# Design review: a minibinder against a SLOG family protein

The target is a SLOG family protein from Eubacteriales, and the sequence used here may represent a single domain.

Target sequence: MTFKGISLKIGREVIYKMSISCCFTGHRDIPVEMVPKIKARLCTEVQKQIDEGVRLFSAGGARGFDTLAALTVLECKKRNPKIMLVLCYPCQDQAKGWKEEDIVLYEYIEKHADACIYVSKNYHNGCMHKRNRFMVDQSDVCICYLTTVTGGTKYTVDYCIRKGVPIINLAEG

The site combines hydrophobic strand residues, including L56, M84, V86, A115 and V119, with F134 from a helix. Charged loop residues such as R55, K82 and D114 accompany them.

Starting binder, 75 residues: DIEILRRLLRILLKLQDKLSEDDRPRYEFLLFILERFYERFEENDDVDNEEIVDWAFREIRKILEDNGLGDWLRQ

Modelled complex:
């Protein structure tokens, strides 16, 4: 029996393309009481994506969900040295005016990430959406935290749907 | 597989002068990622590398085709 005979039998089974790249989108303001639950779900889902072949994770560097996701990836990197974290910033001054505790986390994540990409040189109207579209355009799957019917996270999730990028919403359940 | 990554890196470097400013973040993203994958390939040759090379090929093909340069991959 030749290799072609095996190919004919495979015609009844779906051959799945491996996912290599995963991005994140979620709300900037996370209720303190929800943080432990979201971190646990991120931990589980990020490891599942690594097991399924993902090696590249992209995060926007914003406060809230982006920060939790980036920290989760950095923790997973300790056990999975082949994965990378890439930060996709909307502009150079994203953290301007943030509280000190948020800046400390921002700098920690940047120091340990594998790359930082600035989607725009300077702030302009729409730079946050441009950055989010850039991340989705480079991704095979998106992990999100969406609890609203409007807003920037909803915009990005709608963009994922239009581009055919699978979404895993950690707010469900 | 490392030879394919070298070729992809050479193509990407040649592409630098052909891209618009709108393509700069895509270019930077791909260059940075490919350089990191290449470094890891040299340090450790494992079974993941074919999938990463396929992903890199697809991403470079997309940017070349968006700029009318798809023929570069057929060389």
């Amino acid at each position: 029996m030749t290799f072609k005979g095996i190919s004919l039998k495979i015609g009844r089974e779906v051959i799945y393309k491996m996912s290599i790249s995963c991005c994140f989108t979620g709300h900037r303001d996370i209720p303190v009481e929800m943080v432990p639950k979201i971190k646990a779900r991120l931990c589980t889902e990020v490891q599942k994506q690594i097991d399924e072949g993902v090696r590249l994770f992209s995060a926007g560097g914003a406060r809230g969900f982006d920060t939790l996701a980036a920290l989760t990836v950095l923790e997973c990197k300790k056990r999975n040295p082949k994965i990378m974290l890439v930060l996709c910033y909307p502009c150079q001054d994203q953290a301007k005016g943030w509280k000190e505790e948020d800046i400390v986390l921002y700098e920690y994540i940047e120091k340990h990430a594998d790359a930082c990409i600035y989607v725009s040189k300077n702030y302009h109207n729409g730079c946050m959406h441009k950055r989010n579209r850039f991340m989705v355009d480079q991704s095979d799957v998106c992990i999100c935290y969406l609890t609203t019917v409007t807003g920037g996270t909803k915009y990005t999730v709608d963009y994922c749907i239009r581009k055919g990028v699978p979404i895993i919403n950690l707010a469900e359940g | 597989d490392i030879e394919i990554l070298r070729r992809l890196l050479r193509i990407l470097l040649k592409l630098q002068d052909k891209l618009s400013e709108d393509d700069r973040p895509r270019y930077e993203f791909l260059l940075f990622i490919l350089e990191r994958f290449y470094e890891r390939f040299e340090e450790n040759d494992d079974v993941d590398n074919e999938e990463i090379v396929d992903w890199a090929f697809r991403e470079i093909r997309k940017i070349l085709e968006d700029n009318g340069l798809g023929d570069w991959l057929r060389q």

Binder helix 2 lays P25, F29, F32, I33 and F37 across the hydrophobic surface, while W55 in helix 3 rests against target I20, S21 and L56. Binder R40, D46 and D48 form salt bridges with target D114, K82 and R55, respectively.

All structures and binding effects described here are computed, not measured. Each step modifies the baseline, meaning the best design so far.

## Step 1: P25→A/W55→R/R58→N

With P25→A in helix 2 and W55→R/R58→N in helix 3, the binder is predicted to bind more weakly. Alanine keeps the proline's contact with target F134 but loses V119. Arginine exchanges the tryptophan's packing for a salt bridge to target D140 and a hydrogen bond to the M18 backbone. Binder position 58 has no stable partner in either form. Lost hydrophobic packing may outweigh the polar gains here, though no change is isolated. The starting design remains the baseline.

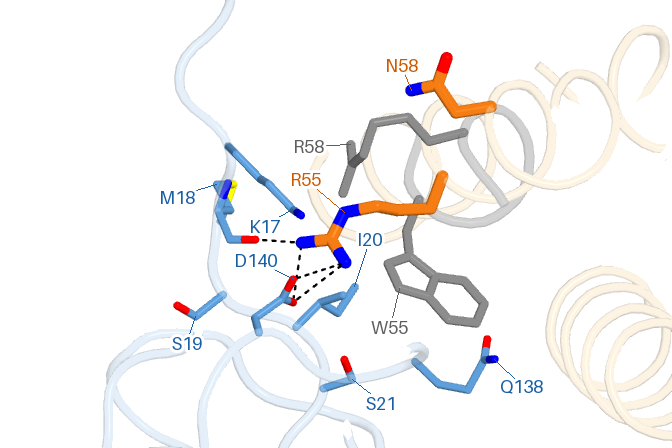
W55→R and R58→N near target M18, I20, S21 and D140, with old side chains in gray, new ones in orange and target residues in blue. Each close-up shows one of several predicted models, with close polar atoms joined by dashes; the text goes by what most predictions agree on, which may be fewer bonds.

## Step 2: E21→R/F32→D

Predicted affinity falls with E21→R/F32→D, both in helix 2. In the baseline, binder E21 grazes target K121, and F32 lies against target D114 and A115. The variant cannot be placed reliably, so its contacts are unknown. Removing an aromatic ring and bringing like charges toward target D114 and K121 are plausible costs. Neither change is kept.

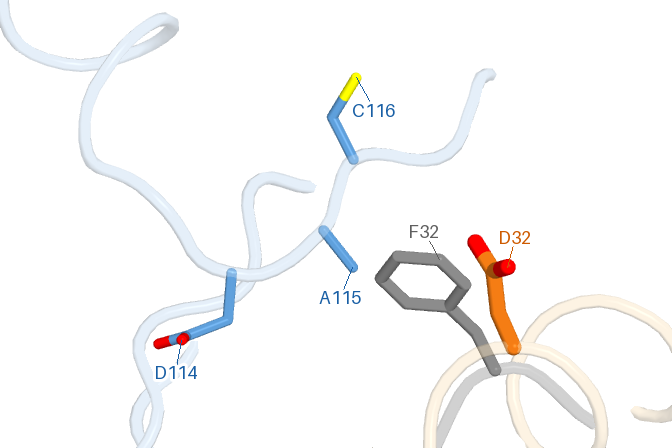
F32→D beside target D114, A115 and C116.

## Step 3: E21→Q/E28→Y

The helix 2 pair E21→Q/E28→Y is predicted to diminish binding sharply and is dropped. The original glutamates only brush target K121 and I117, respectively, and the variant has no dependable bound model. Both changes remove negative charge, but such light contacts do not explain so large a loss.

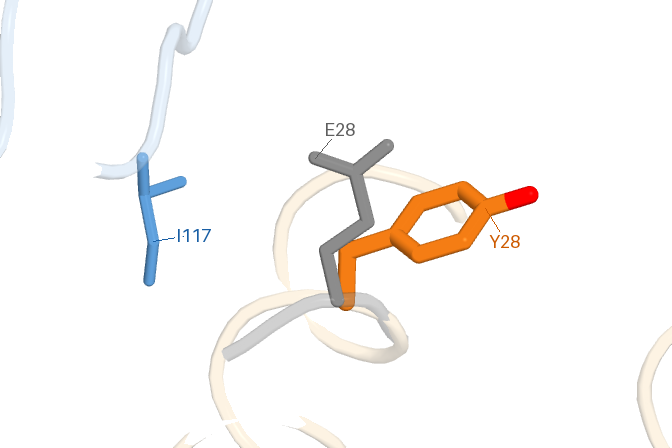
E28→Y beside target I117.

## Step 4: R24→L/W55→R

Predicted binding is reduced by R24→L/W55→R. In helix 2, leucine loses the arginine's glancing contact with target Y118, V119 and K121. The new binder R55 touches target I20 and pairs with D140, giving up the tryptophan's packing against S21 and L56. The binder shifts, bringing its D22 to target K130 and its F32 to target M84 and V86. These gains apparently fail to offset the losses, and either change could be responsible. The baseline stands.

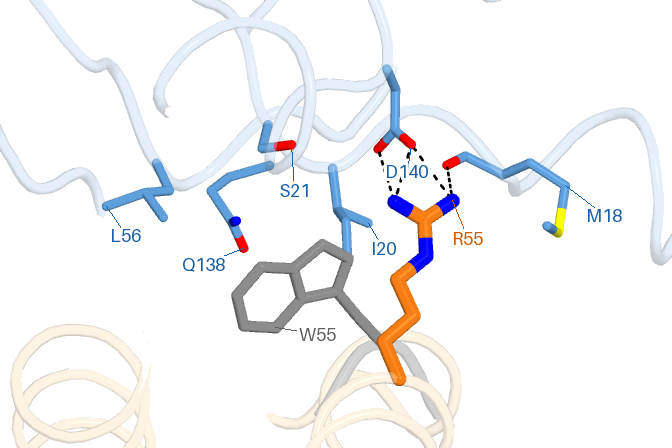
W55→R among target I20, S21, L56 and D140.

## Step 5: R24→Y/E28→I/D46→E

Predicted affinity is much lower after R24→Y/E28→I/D46→E. Binder R24 and E28 make only marginal contact in the baseline, whereas D46 in helix 3 lies against target K82 and forms a salt bridge with it. Glutamate preserves the charge, but its extra length could disturb that pairing. With three changes and no trustworthy model of the complex, this remains a guess. All three are discarded.

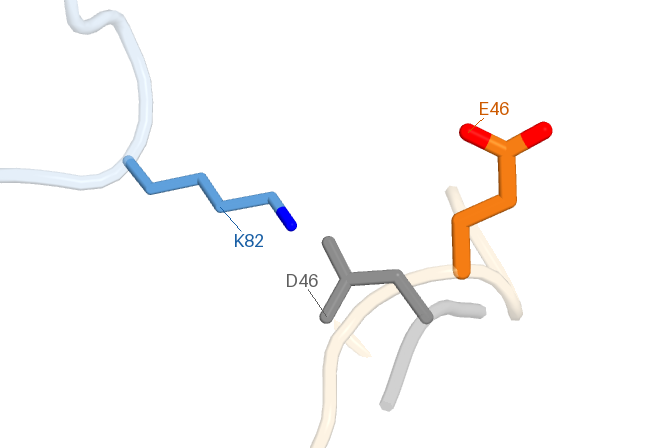
D46→E beside target K82.

## Step 6: D46→Y

On its own, D46→Y is predicted to diminish binding greatly. Tyrosine is bulky and neutral, so it cannot reproduce the aspartate's salt bridge to target K82. Although the variant's placement is uncertain, the result suggests that the starting design depends on this charge pair. The baseline keeps D46.

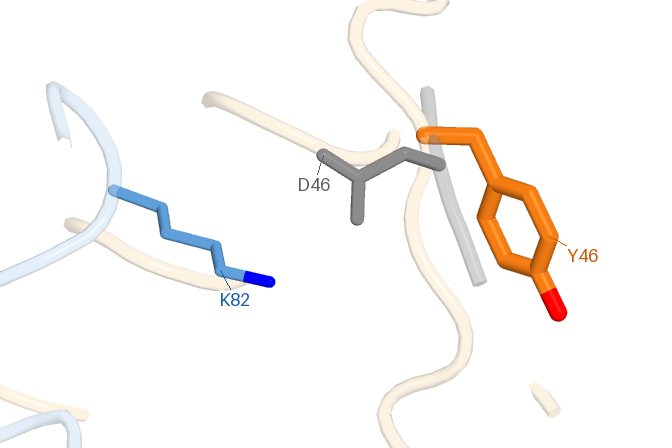
D46→Y beside target K82.

## Step 7: E28→L/R58→E

A binder carrying E28→L/R58→E is predicted to bind far more weakly and is set aside. Beforehand, binder E28 skims target I117 and binder R58 has no persistent contact; afterward, no reliable arrangement emerges. The contacts leave the loss unexplained. Tyrosine, isoleucine and leucine at binder position 28 all accompany large losses, which hints that glutamate matters, but none is tested alone.

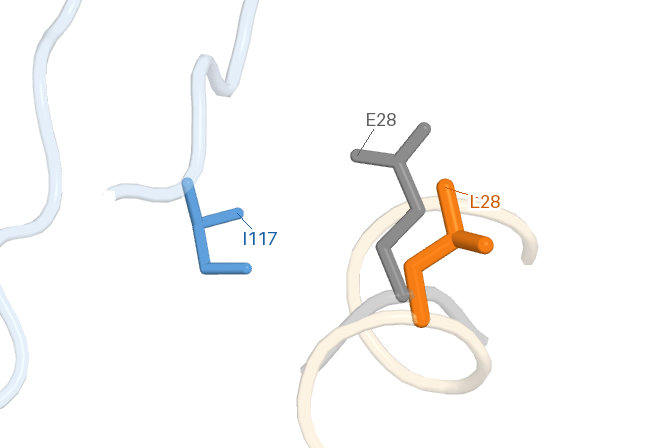
E28→L near target I117, with the variant superimposed on the baseline's pose.

## Step 8: E51→R/R58→N/R61→A

Predicted affinity rises with E51→R/R58→N/R61→A, all in helix 3. Binder E51 rests against target M18. Arginine keeps that contact, extends to target I20 and G53, and hydrogen bonds to the backbone of S19, E52 and G53. Its long side chain can donate hydrogen bonds to backbone carbonyls, which a glutamate carboxylate cannot do, and this may outweigh its closeness to the positive target R55.

Elsewhere, binder F32 gains target V86 and binder F37 gains target R55. Binder positions 58 and 61 have no lasting contacts before or after, making R51 the likeliest contributor, though its effect is not isolated. All three changes enter the baseline.

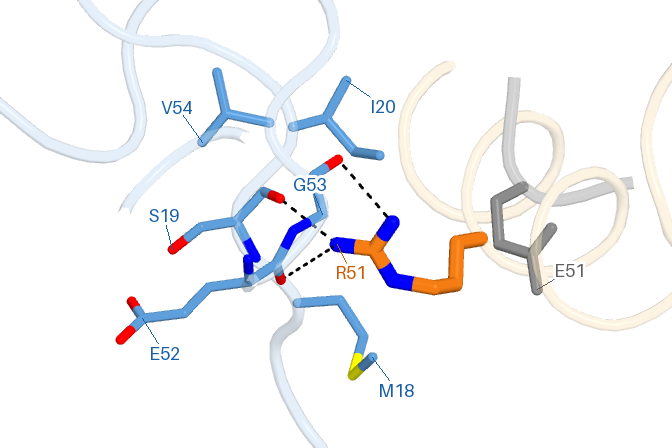
E51→R alongside target M18, S19, I20, E52 and G53.

## Step 9: W55→R/R74→D

Together, W55→R/R74→D are predicted to boost binding, and both carry forward. In this baseline, binder W55 meets only target I20, and arginine trades that contact for a salt bridge to D140. Binder position 74, in helix 4, has no stable target partner either way. The binder moves, bringing its E21 against target K121 and its F29 against I117. Its R51 gains a hydrogen bond to the target M18 backbone and draws away from target R55.

W55→R accompanies losses in steps 1 and 4, so its value may depend on context: the tryptophan now has less packing to surrender. The companion changes, including R74→D, could also account for the difference.

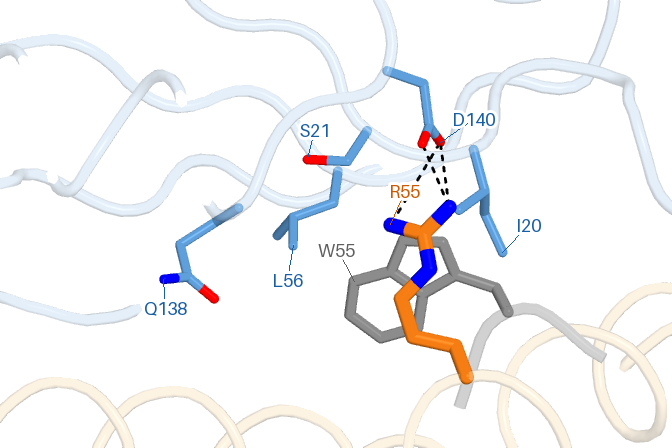
W55→R near target I20, L56, Q138 and D140.

## Step 10: N44→R

The loop change N44→R lowers predicted affinity. The asparagine has no consistent target contact, while arginine just reaches target K82, another positive residue. The binder also shifts, so that its R51 loses the hydrogen bond to target M18 and again approaches target R55. Charge repulsion is a reasonable but unproven explanation. N44 stays in the baseline.

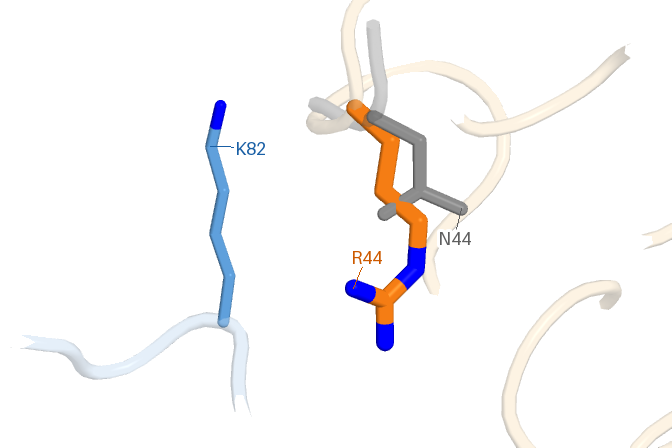
N44→R beside target K82.

## Step 11: R36→F

With R36→F in helix 2, the design is predicted to bind more tightly. Where arginine leans on target M84, phenylalanine fits against K82, I83, M84 and D114. The neutral ring probably covers the methionine and its neighbors better, while removing positive charge near target K82. As the binder resettles, its F32 leaves target M84, V86 and D114 and picks up I117. The gain belongs to this single change, which joins the baseline.

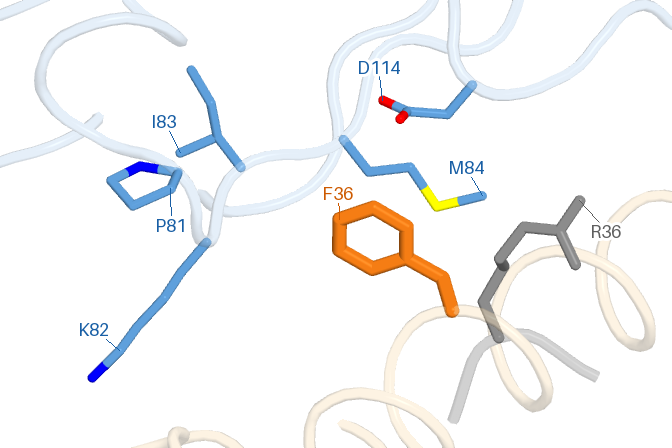
R36→F among target K82, I83, M84 and D114.

## Step 12: N44→R/D54→N/R55→K

Predicted binding is reduced when the binder takes N44→R/D54→N/R55→K. Its position 44 grazes target K82 both before and after. In helix 3, N54 loses the aspartate's contact with target Y16, and K55 merely brushes target I20, without the salt bridge to D140. Lysine may lack the reach or geometry of arginine here. However, N44→R is already unfavorable alone in step 10, so the cost of the other changes is uncertain. None is retained.

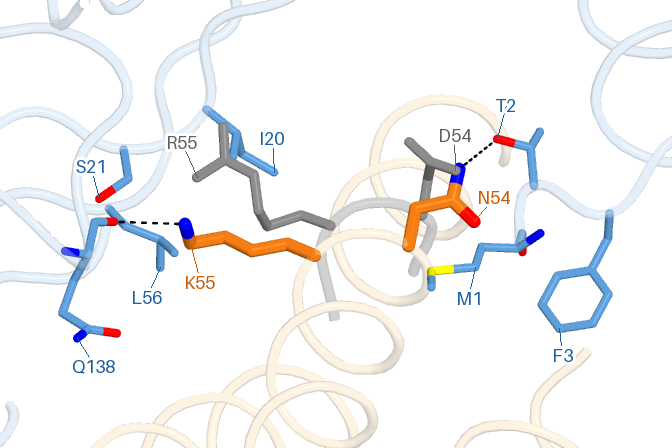
D54→N and R55→K near target I20, S21, L56 and Q138.

## Step 13: D1→S

Predicted binding is essentially unchanged by D1→S. Neither residue at the binder's N-terminus engages the target steadily, which fits the outcome. Elsewhere, binder R55 gains packing against target I20, while binder D48 and D54 lose theirs against target R55 and Y16. The baseline keeps D1.

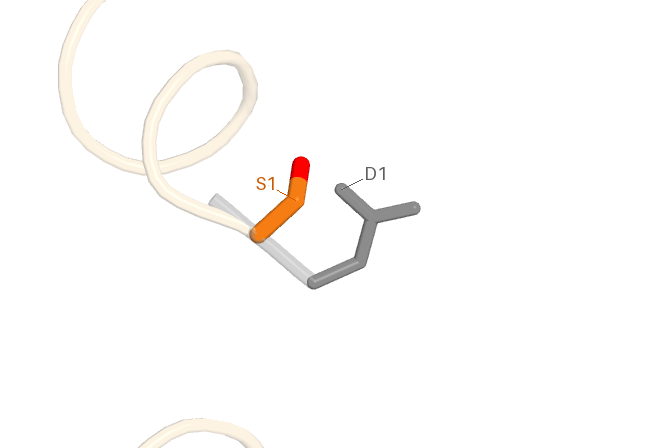
D1→S, with no target residue near enough to draw.

## Step 14: D46→Y

Applied to the current baseline, D46→Y leaves predicted affinity about the same. Neither aspartate nor tyrosine holds a target contact here, because target K82 pairs with binder D45 in this baseline. That probably explains the contrast with step 6, where the same change removes a salt bridge. The tyrosine is not adopted.

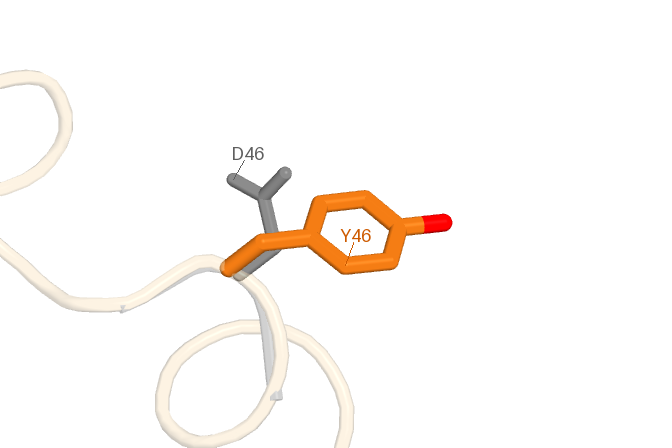
D46→Y, with no target residue within drawing distance.

## Step 15: E21→D/R24→I

Predicted affinity is lower with E21→D/R24→I. In the baseline's helix 2, E21 forms a salt bridge with target K121, and R24 hydrogen bonds to the target Y118 backbone. Both interactions disappear: aspartate is presumably too short, and isoleucine has no side-chain donor. Binder R51 also loses its hydrogen bonds to target S19 and G53. New salt bridges from binder D22 and D46 to target K130 and R55 apparently do not compensate. The pair is rejected, with their separate effects unresolved.

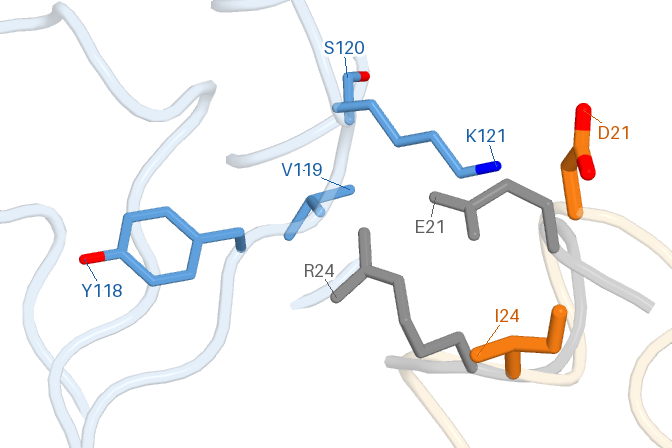
E21→D and R24→I beside target Y118, V119, S120 and K121.

## Final design

The best design is the baseline from step 11, carrying R36→F/E51→R/W55→R/R58→N/R61→A/R74→D. It is predicted to bind far more tightly than the start, and its interface is modelled with confidence.

Final sequence: DIEILRRLLRILLKLQDKLSEDDRPRYEFLLFILEFFYERFEENDDVDNERIVDRAFNEIAKILEDNGLGDWLDQ

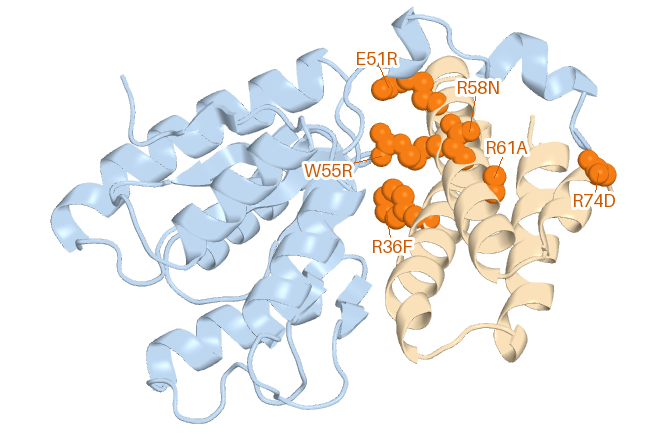
The final complex, with the target in pale blue, the binder in pale orange and side chains that differ from the start as orange spheres.

## What this target wants from a binder

The predictions favor a hydrophobic face on helix 2, where binder P25, F29, F32, I33, F36 and F37 cover target L56, M84, V86, A115, I117, V119 and F134. Phenylalanine at position 36 has the most direct support.

Around that face, they favor long polar side chains. Binder R51 and R24 donate hydrogen bonds to the target backbone, binder R55 pairs with target D140, and binder E21 pairs with target K121, although the evidence for each comes from combined changes. Target K82 and R55 appear to suit acidic partners, supplied here by binder D45 and D48.

The predictions argue against arginine at binder position 44 and against removing whichever acid pairs with target K82. More tentatively, they disfavor aspartate at position 32, hydrophobic replacements for E28, and shorter side chains in place of binder E21 or R55. These preferences can move with the pose, so a residue's current contacts deserve a fresh look after each accepted change.